Target, an HTH DNA binding domain-containing protein from Alphaproteobacteria: MEIACLTAMRHLDDIQAWSARAETMMAPLSGKTPPALRAVLTEWPVVSAPMAETLTGASRGAVQRNLAWMEAQGLICEVTGKECFRMWRAMP

Starting design, a 90-residue minibinder: SMLIKKLKRIIRKGMREYYPILKEMKRRNGGKISEKDVKNVMILLAYQYWPEVVSEILENAPPEEFEKINEEALKFMREELKEMKEKILN

Folding the sequences together gives this model.
């Protein structure tokens, strides 16, 4: 129990460290979509574009541009290997 | 359905594993469980178990059903965590 709790807290620290790194890298990006999308990806390890639209309130185009940018930076990766129904996860 | 039952089983396994962690958080915070604590456990559950959930949906459902099934599983996990929190606080 105690070791499992400490392990869980370490995982949480890793996720938060990713969020802080992402915030720094995304700081030059304008608009409300970048910080909202970072928050979504911090809280949900596997996210599709439609899910991100719903959770951020941003347009499909804004979500897709930011997801592509984040993937290019190595912040997230696509996990399905498919051309449709794509899903992304944070890379802590 | 068969898929939904399997997804619920995965999520309930996660609830059993995180029950003592949430109790420890309560103990460390003077008998309270904050909204932040619940959110953090939700994040941990998703990071640990959602790869398995996604794999099951992709293997066992048509692609056009993925978003609906994924949303239902997330809602179920959120509801289960809320119920677990309430049980620990009572």
């Amino acid at each position: 129990m105690e070791i499992a709790c400490l392990t869980a807290m370490r995982h949480l620290d890793d996720i938060q460290a990713w969020s802080a790194r992402a915030e720094t890298m995304m700081a030059p990006l304008s608009g409300k979509t970048p910080p909202a999308l970072r928050a979504v990806l911090t809280e949900w390890p596997v996210v599709s574009a439609p899910m991100a639209e719903t959770l951020t309130g941003a347009s499909r185009g804004a979500v897709q541009r930011n997801l592509a940018w984040m993937e290019a930076q190595g912040l997230i990766c696509e996990v399905t290997g498919k051309e449709c129904f794509r899903m992304w996860r944070a890379m802590p | 359905s068969m898929l939904i039952k399997k997804l619920k089983r995965i999520i309930r396994k996660g609830m059993r594993e995180y029950y003592p962690i949430l109790k420890e958080m309560k103990r460390r915070n003077g008998g309270k469980i904050s909204e932040k604590d619940v959110k953090n456990v939700m994040i941990l559950l998703a990071y640990q178990y959602w790869p398995e959930v996604v794999s099951e949906i992709l293997e066992n459902a048509p692609p056009e059903e993925f978003e609906k099934i994924n949303e239902e599983a997330l809602k179920f996990m959120r509801e289960e965590l809320k119920e677990m929190k309430e049980k620990i606080l009572n």

The site centres on a target loop carrying W44, P45 and V46. Binder helix 2 lies along it, reaching from target A8, L12 and I15 at one end to target T80 at the other. Helix 3 meets target W44, S48, P50, F85 and M87, while helix 1 rests on target M1, C5 and M9. All structures and effects on binding described here are computed, not measured.

The first round is R78W, in helix 3, and modeling suggests that the binder retains its affinity for the target. The arginine lies against target W44, whereas the tryptophan finds no lasting partner. Losing that contact has no apparent cost, so it probably contributes little. The starting design stays.

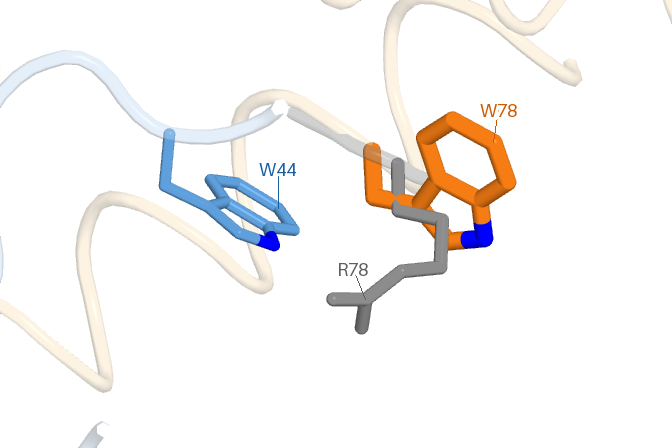
R78W beside target W44, with the old side chain in gray, the new one in orange and the target in blue. Dashes in these pictures mark polar contacts in a single prediction; the text goes by what most predictions agree on, which may be fewer bonds.

When F66Y is introduced into the starting design, predicted binding is essentially unchanged. This helix 3 ring trades target M87 for target F85, and binder E67 settles against target S48. One hydrophobic contact seems to stand in for another, and the substitution is not kept.

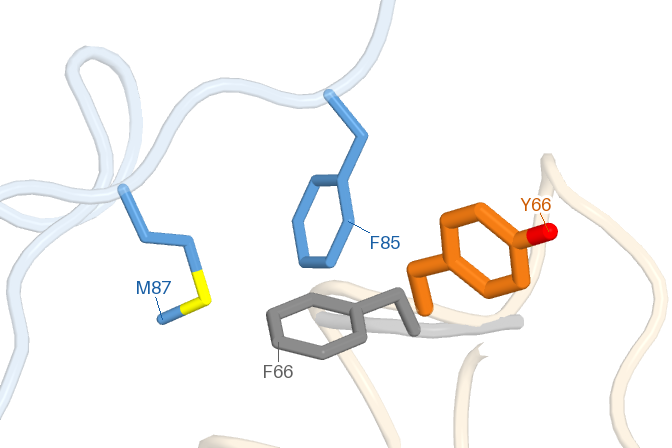
F66Y with target F85 and M87.

The computed verdict on L74T, also in helix 3, is greatly improved binding. The leucine touches target W44, but the binder now shifts and the threonine sits against target M51 and L55. Binder Y47 and W50 both gain contact with target W44, and W50 hydrogen bonds to the backbone of target V46. Contacts with target M1, C5 and H11 fall away. Removing the leucine may let the aromatic residues of helix 2 close in on the central loop. This becomes the best design so far.

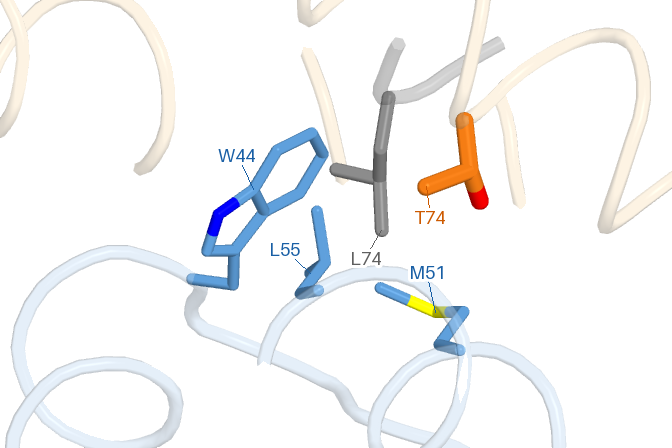
L74T with target W44, M51 and L55, the old binder overlaid on the new pose.

Modeling suggests that, upon T74M, the new design holds its affinity. Methionine keeps target M51 and L55 and also reaches W44 and T54, while binder N70 loses its hydrogen bond to target S48 and its contact with M51. Since a long side chain serves about as well as a short one, small size alone is unlikely to explain the advantage over leucine. T74 stays.

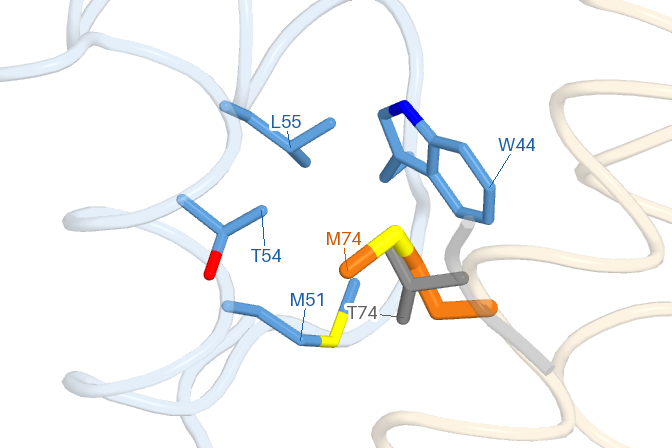
T74M with target W44, M51, T54 and L55.

With L44A in helix 2 of the best design so far, binding is predicted to weaken. The leucine rests on target L12. Alanine touches target A8 and M9 instead, and binder N70 loses contact with target M51. A methyl group is probably a poor replacement for the hydrophobic fit between two leucines, and L44 is retained.

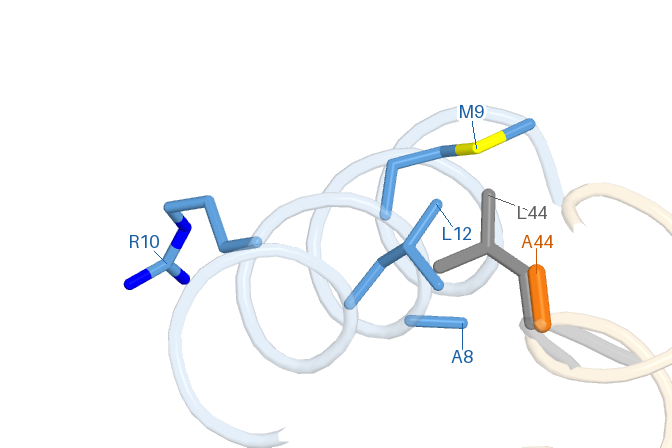
L44A with target A8, M9, R10 and L12.

For Y47F, the modelled verdict is sharply reduced binding. This helix 2 tyrosine nestles among target I15, W44 and P45 and hydrogen bonds to the backbone of target L41 and T42. With phenylalanine, the binder cannot be placed reliably, so there are no new contacts to compare. The missing hydroxyl is the only chemical difference, which suggests that a ring in this spot depends on those hydrogen bonds. Y47 stays.

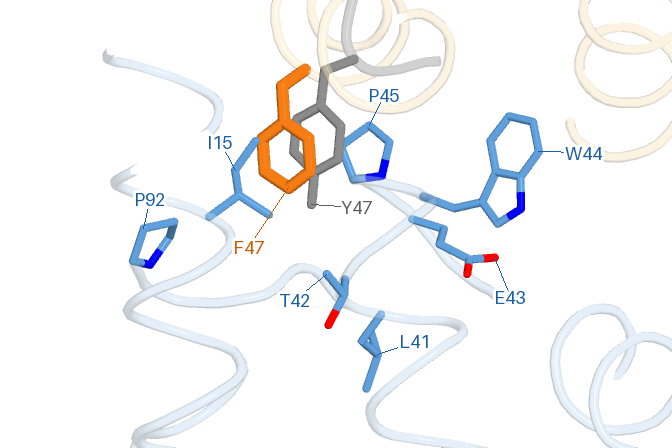
Y47F with target I15, L41, T42, W44 and P45 among the surrounding residues.

The next round, Q48K, leaves the modelled affinity about where it was. Neither glutamine nor lysine at this helix 2 position makes a persistent contact, so the added charge appears to have nothing to act on. Binder I43 loses touch with target L12 without evident penalty. The substitution is set aside.

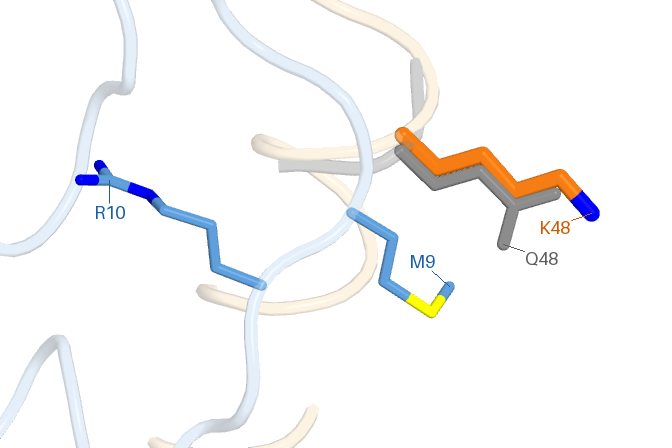
Q48K with target M9 and R10.

When F66N goes into the best design so far, binding is expected to stay much the same. In the current pose the phenylalanine lies against target K82 and F85. Asparagine keeps only F85, while binder L58 picks up target T80. Together with F66Y, this suggests that position 66 is tolerant despite being in the interface. F66 remains.

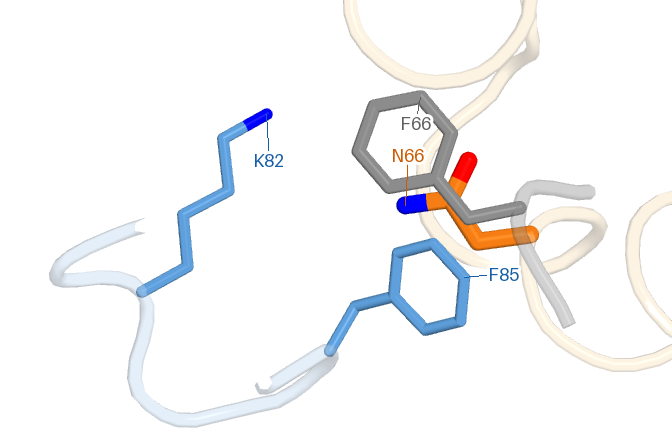
F66N with target K82 and F85.

The prediction for N40Y, in helix 2, is much weaker binding. Asparagine touches target L12 and hydrogen bonds to target Q16, and tyrosine keeps only the L12 contact. Binder Y47 also comes away from target I15 and W44, and binder N70 from target M51. The bulky ring may both forfeit a polar contact and disturb the seating of the helix. It is not carried forward.

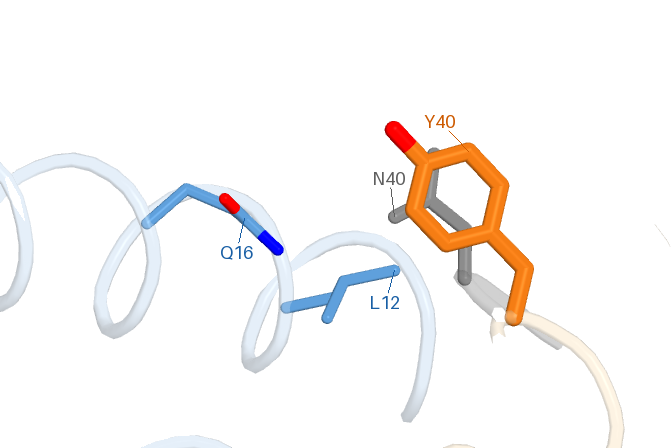
N40Y with target L12 and Q16.

Modeling suggests that, upon N70G, the binder loses a great deal of affinity. From helix 3, the asparagine hydrogen bonds to target S48 and touches M51 and F85, none of which glycine maintains. Binder Y47 also loses target W44 and its bond to T42, and binder W50 no longer rests on target V46. Glycine removes the side chain and tends to loosen helices, and either effect could contribute. N70 is kept.

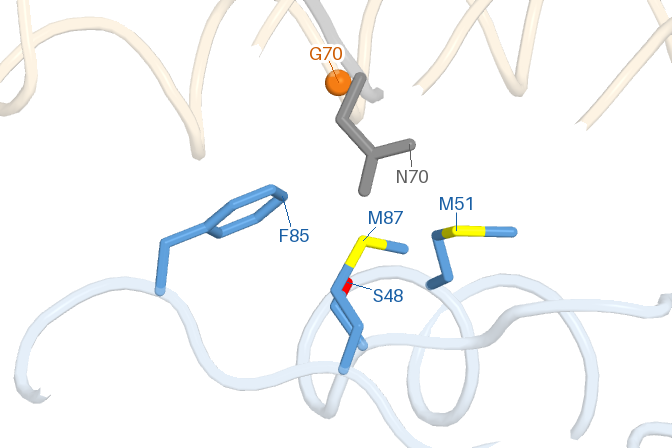
N70G with target S48, M51, F85 and M87.

Introducing L44M greatly weakens predicted binding. Methionine keeps target L12 and adds A8 and M9, but the binder moves. New contacts form with target C5, P45 and T80, while binder Y47 and W50 both lose target W44 and Y47 loses its bond to target T42. The gains apparently cannot make up for a looser hold on W44. Leucine, which outperforms both a shorter and a more flexible replacement, stays.

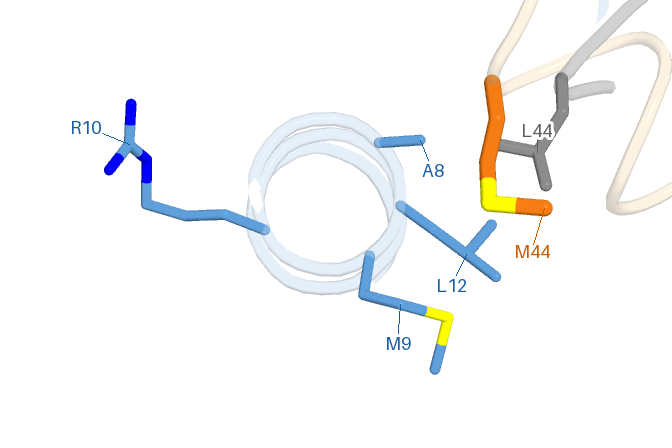
L44M with target A8, M9, R10 and L12.

The computed verdict on L58P, in helix 2, is a large drop in binding. Leucine lies against target K82 and F85, whereas proline holds on to nothing. The pose changes, separating binder I43 from target L12, binder F66 from target K82 and binder E67 from target P50. The lost hydrophobic contact is a likely cause, perhaps compounded by proline distorting the helix. The substitution is dropped.

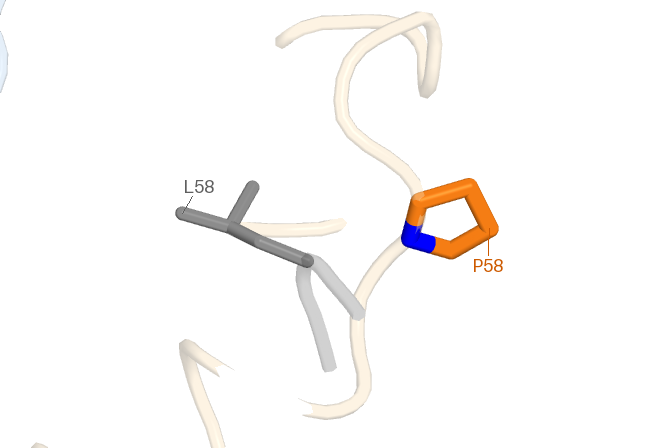
L58P, with the old binder overlaid on the new pose and no target residue near enough to draw.

Upon P63E, modeling suggests that the binder gains affinity. The proline, in helix 3, has no stable target contact in the current pose. Glutamate forms a salt bridge with target K82 and touches C84. Binder V54 gains target V46, although binder N70 gives up its bond to target S48 and its contact with M51. Pairing an acid with the nearby lysine plausibly accounts for the gain. The best design so far now carries L74T and P63E.

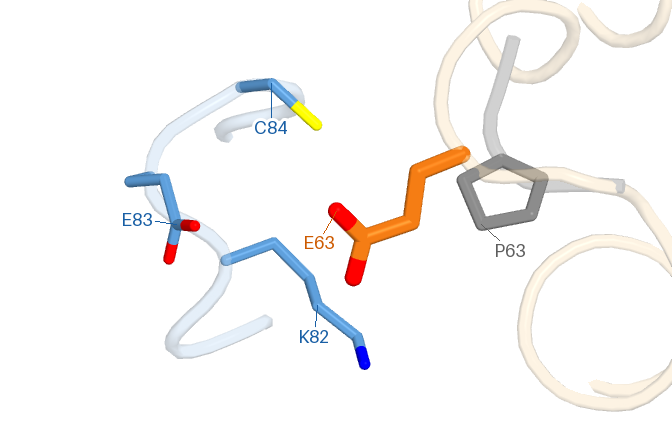
P63E with target K82, E83 and C84.

When R78N is added to that design, computed binding is essentially unchanged. Both side chains touch target L55, but only arginine hydrogen bonds to the backbone of target T54. Binder N70 recovers target S48 and M51, and binder L81 meets target W44, so gains and losses may cancel. R78 stays.

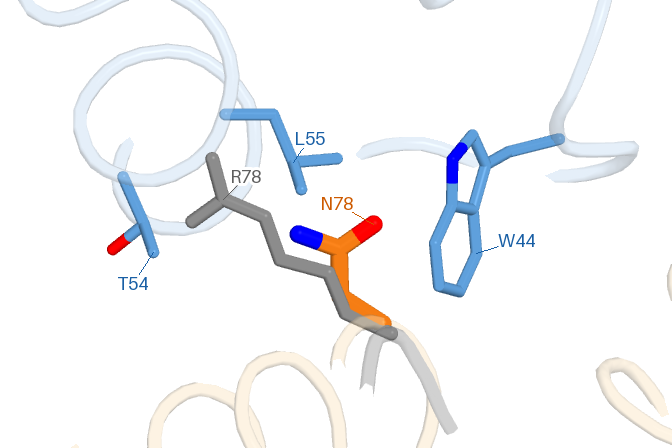
R78N with target W44, T54 and L55.

The predicted verdict on E71M is improved binding. The glutamate, in helix 3, has no consistent partner, while methionine lies across target P50, M51 and T54. A flexible, uncharged side chain probably suits this largely nonpolar patch better than a carboxylate, which prefers water. Binder K39 loses its contact with target E43. E71M joins L74T and P63E in the best design so far.

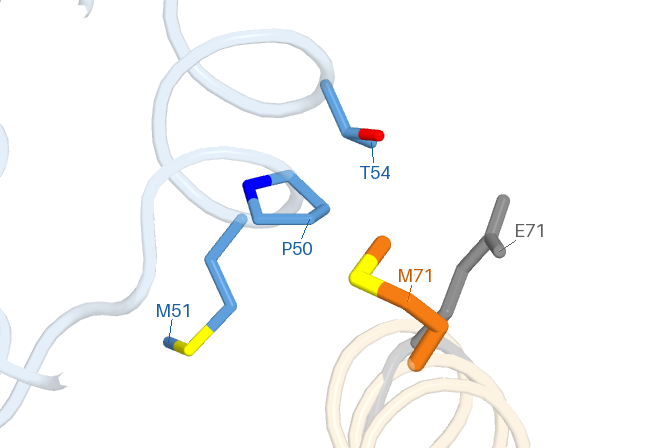
E71M with target P50, M51 and T54.

R78N comes up again, now alongside M71, and modeling suggests that the binder retains its affinity. Arginine and asparagine each touch target L55, and binder Y47 loses its hydrogen bond to the backbone of target L41 without a clear effect. Arginine again looks dispensable, but with nothing gained it stays.

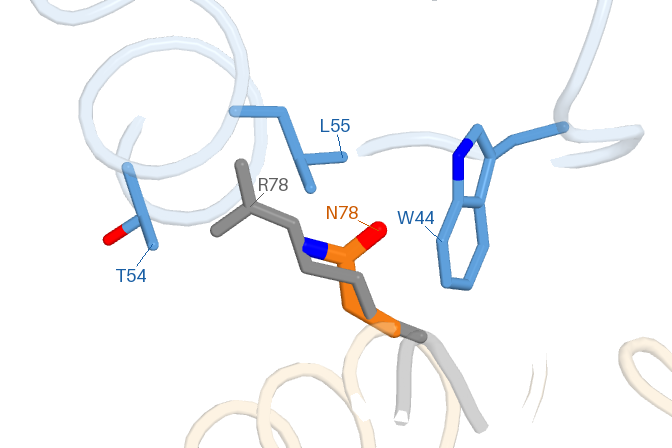
R78N in the design carrying M71, with target W44, T54 and L55.

When Y47V is introduced into the best design so far, predicted binding is about the same. Valine touches only target H11, giving up I15, W44, P45 and the backbone bonds to L41 and T42. Binder N40 also loses its bond to target Q16, and binder I43 its contact with target E43. The contacts do not explain this result. E63 and M71, absent when Y47F was tried, may make the tyrosine less necessary, or valine may simply be easier to accommodate than phenylalanine. Y47 is kept.

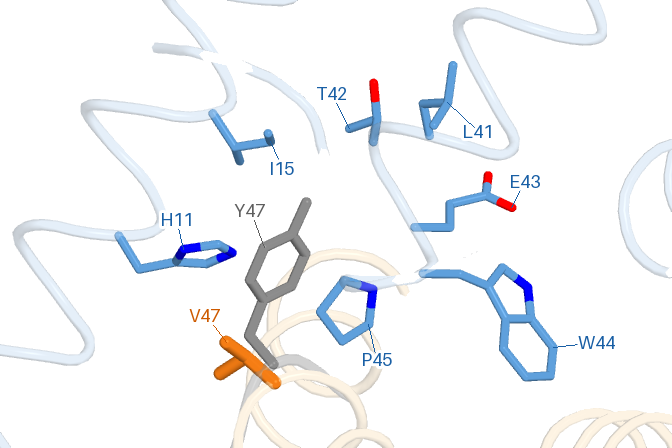
Y47V with target H11, I15 and the stretch from L41 to P45.

The modelled verdict on L58Q is greatly reduced binding. Glutamine gives up the leucine's contacts with target K82 and F85 and only grazes T80. The binder shifts, bringing helix 1 onto target C5 and A8, while binder Y47 loses its backbone hydrogen bonds and binder I43 leaves target E43. Glutamine is comfortable in helices, so the loss of hydrophobic contact it shares with proline is the likelier common cause. L58 stays.

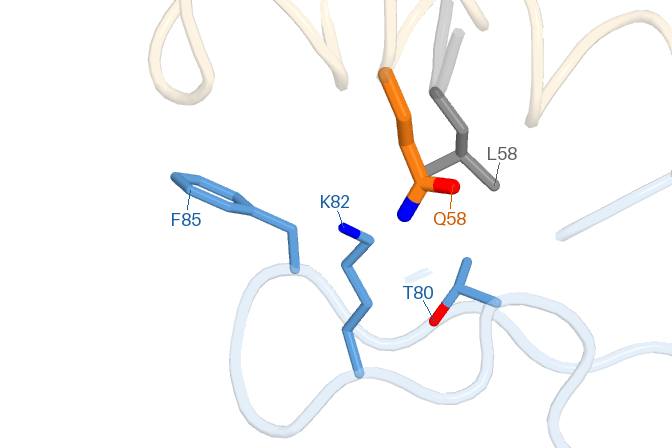
L58Q with target T80, K82 and F85.

The best design overall carries P63E, E71M and L74T. It is predicted to bind far better than the start, and its interface is modelled with confidence.

Final design: SMLIKKLKRIIRKGMREYYPILKEMKRRNGGKISEKDVKNVMILLAYQYWPEVVSEILENAPEEEFEKINMEATKFMREELKEMKEKILN

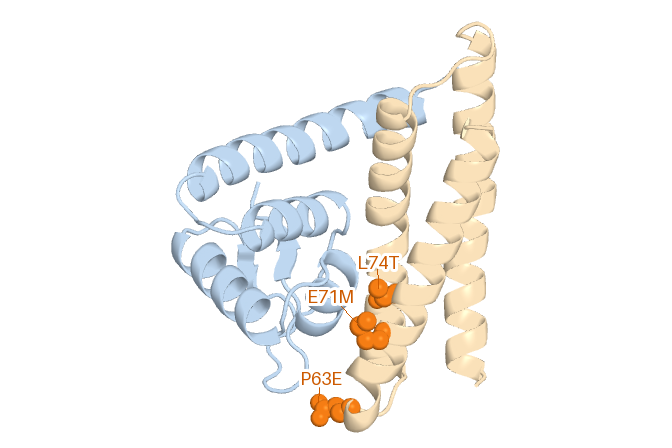
The final complex, with the target in pale blue, the binder in pale orange and the side chains that differ from the start as orange spheres.

The predictions favor a binder that holds the target's W44 to V46 loop with helices 2 and 3, and they do not appear to need contacts from helix 1. At the centre, binder Y47 and W50 combine aromatic contact with hydrogen bonds to the target backbone, although W50 is untested by substitution. On either side, helix 2 does best with leucine at 44, against target A8 and L12, and leucine at 58, against target K82 and F85. A compact polar residue, asparagine, is favored at 40 opposite target Q16.

On helix 3, the predictions favor an acid at 63 to pair with target K82, asparagine over glycine at 70, and methionine at 71 to cover target P50, M51 and T54. Position 74 does better with threonine or methionine than with leucine. Binder positions 48, 66 and 78 tolerate the replacements tried.

The substitutions to avoid, by these predictions, are proline or glutamine at 58, glycine at 70, tyrosine at 40, and alanine or methionine at 44. Phenylalanine at 47 is also disfavored, though valine is tolerated there in a design with E63 and M71. New contacts at the edges of the site are not expected to help if they loosen the binder's hold on its centre.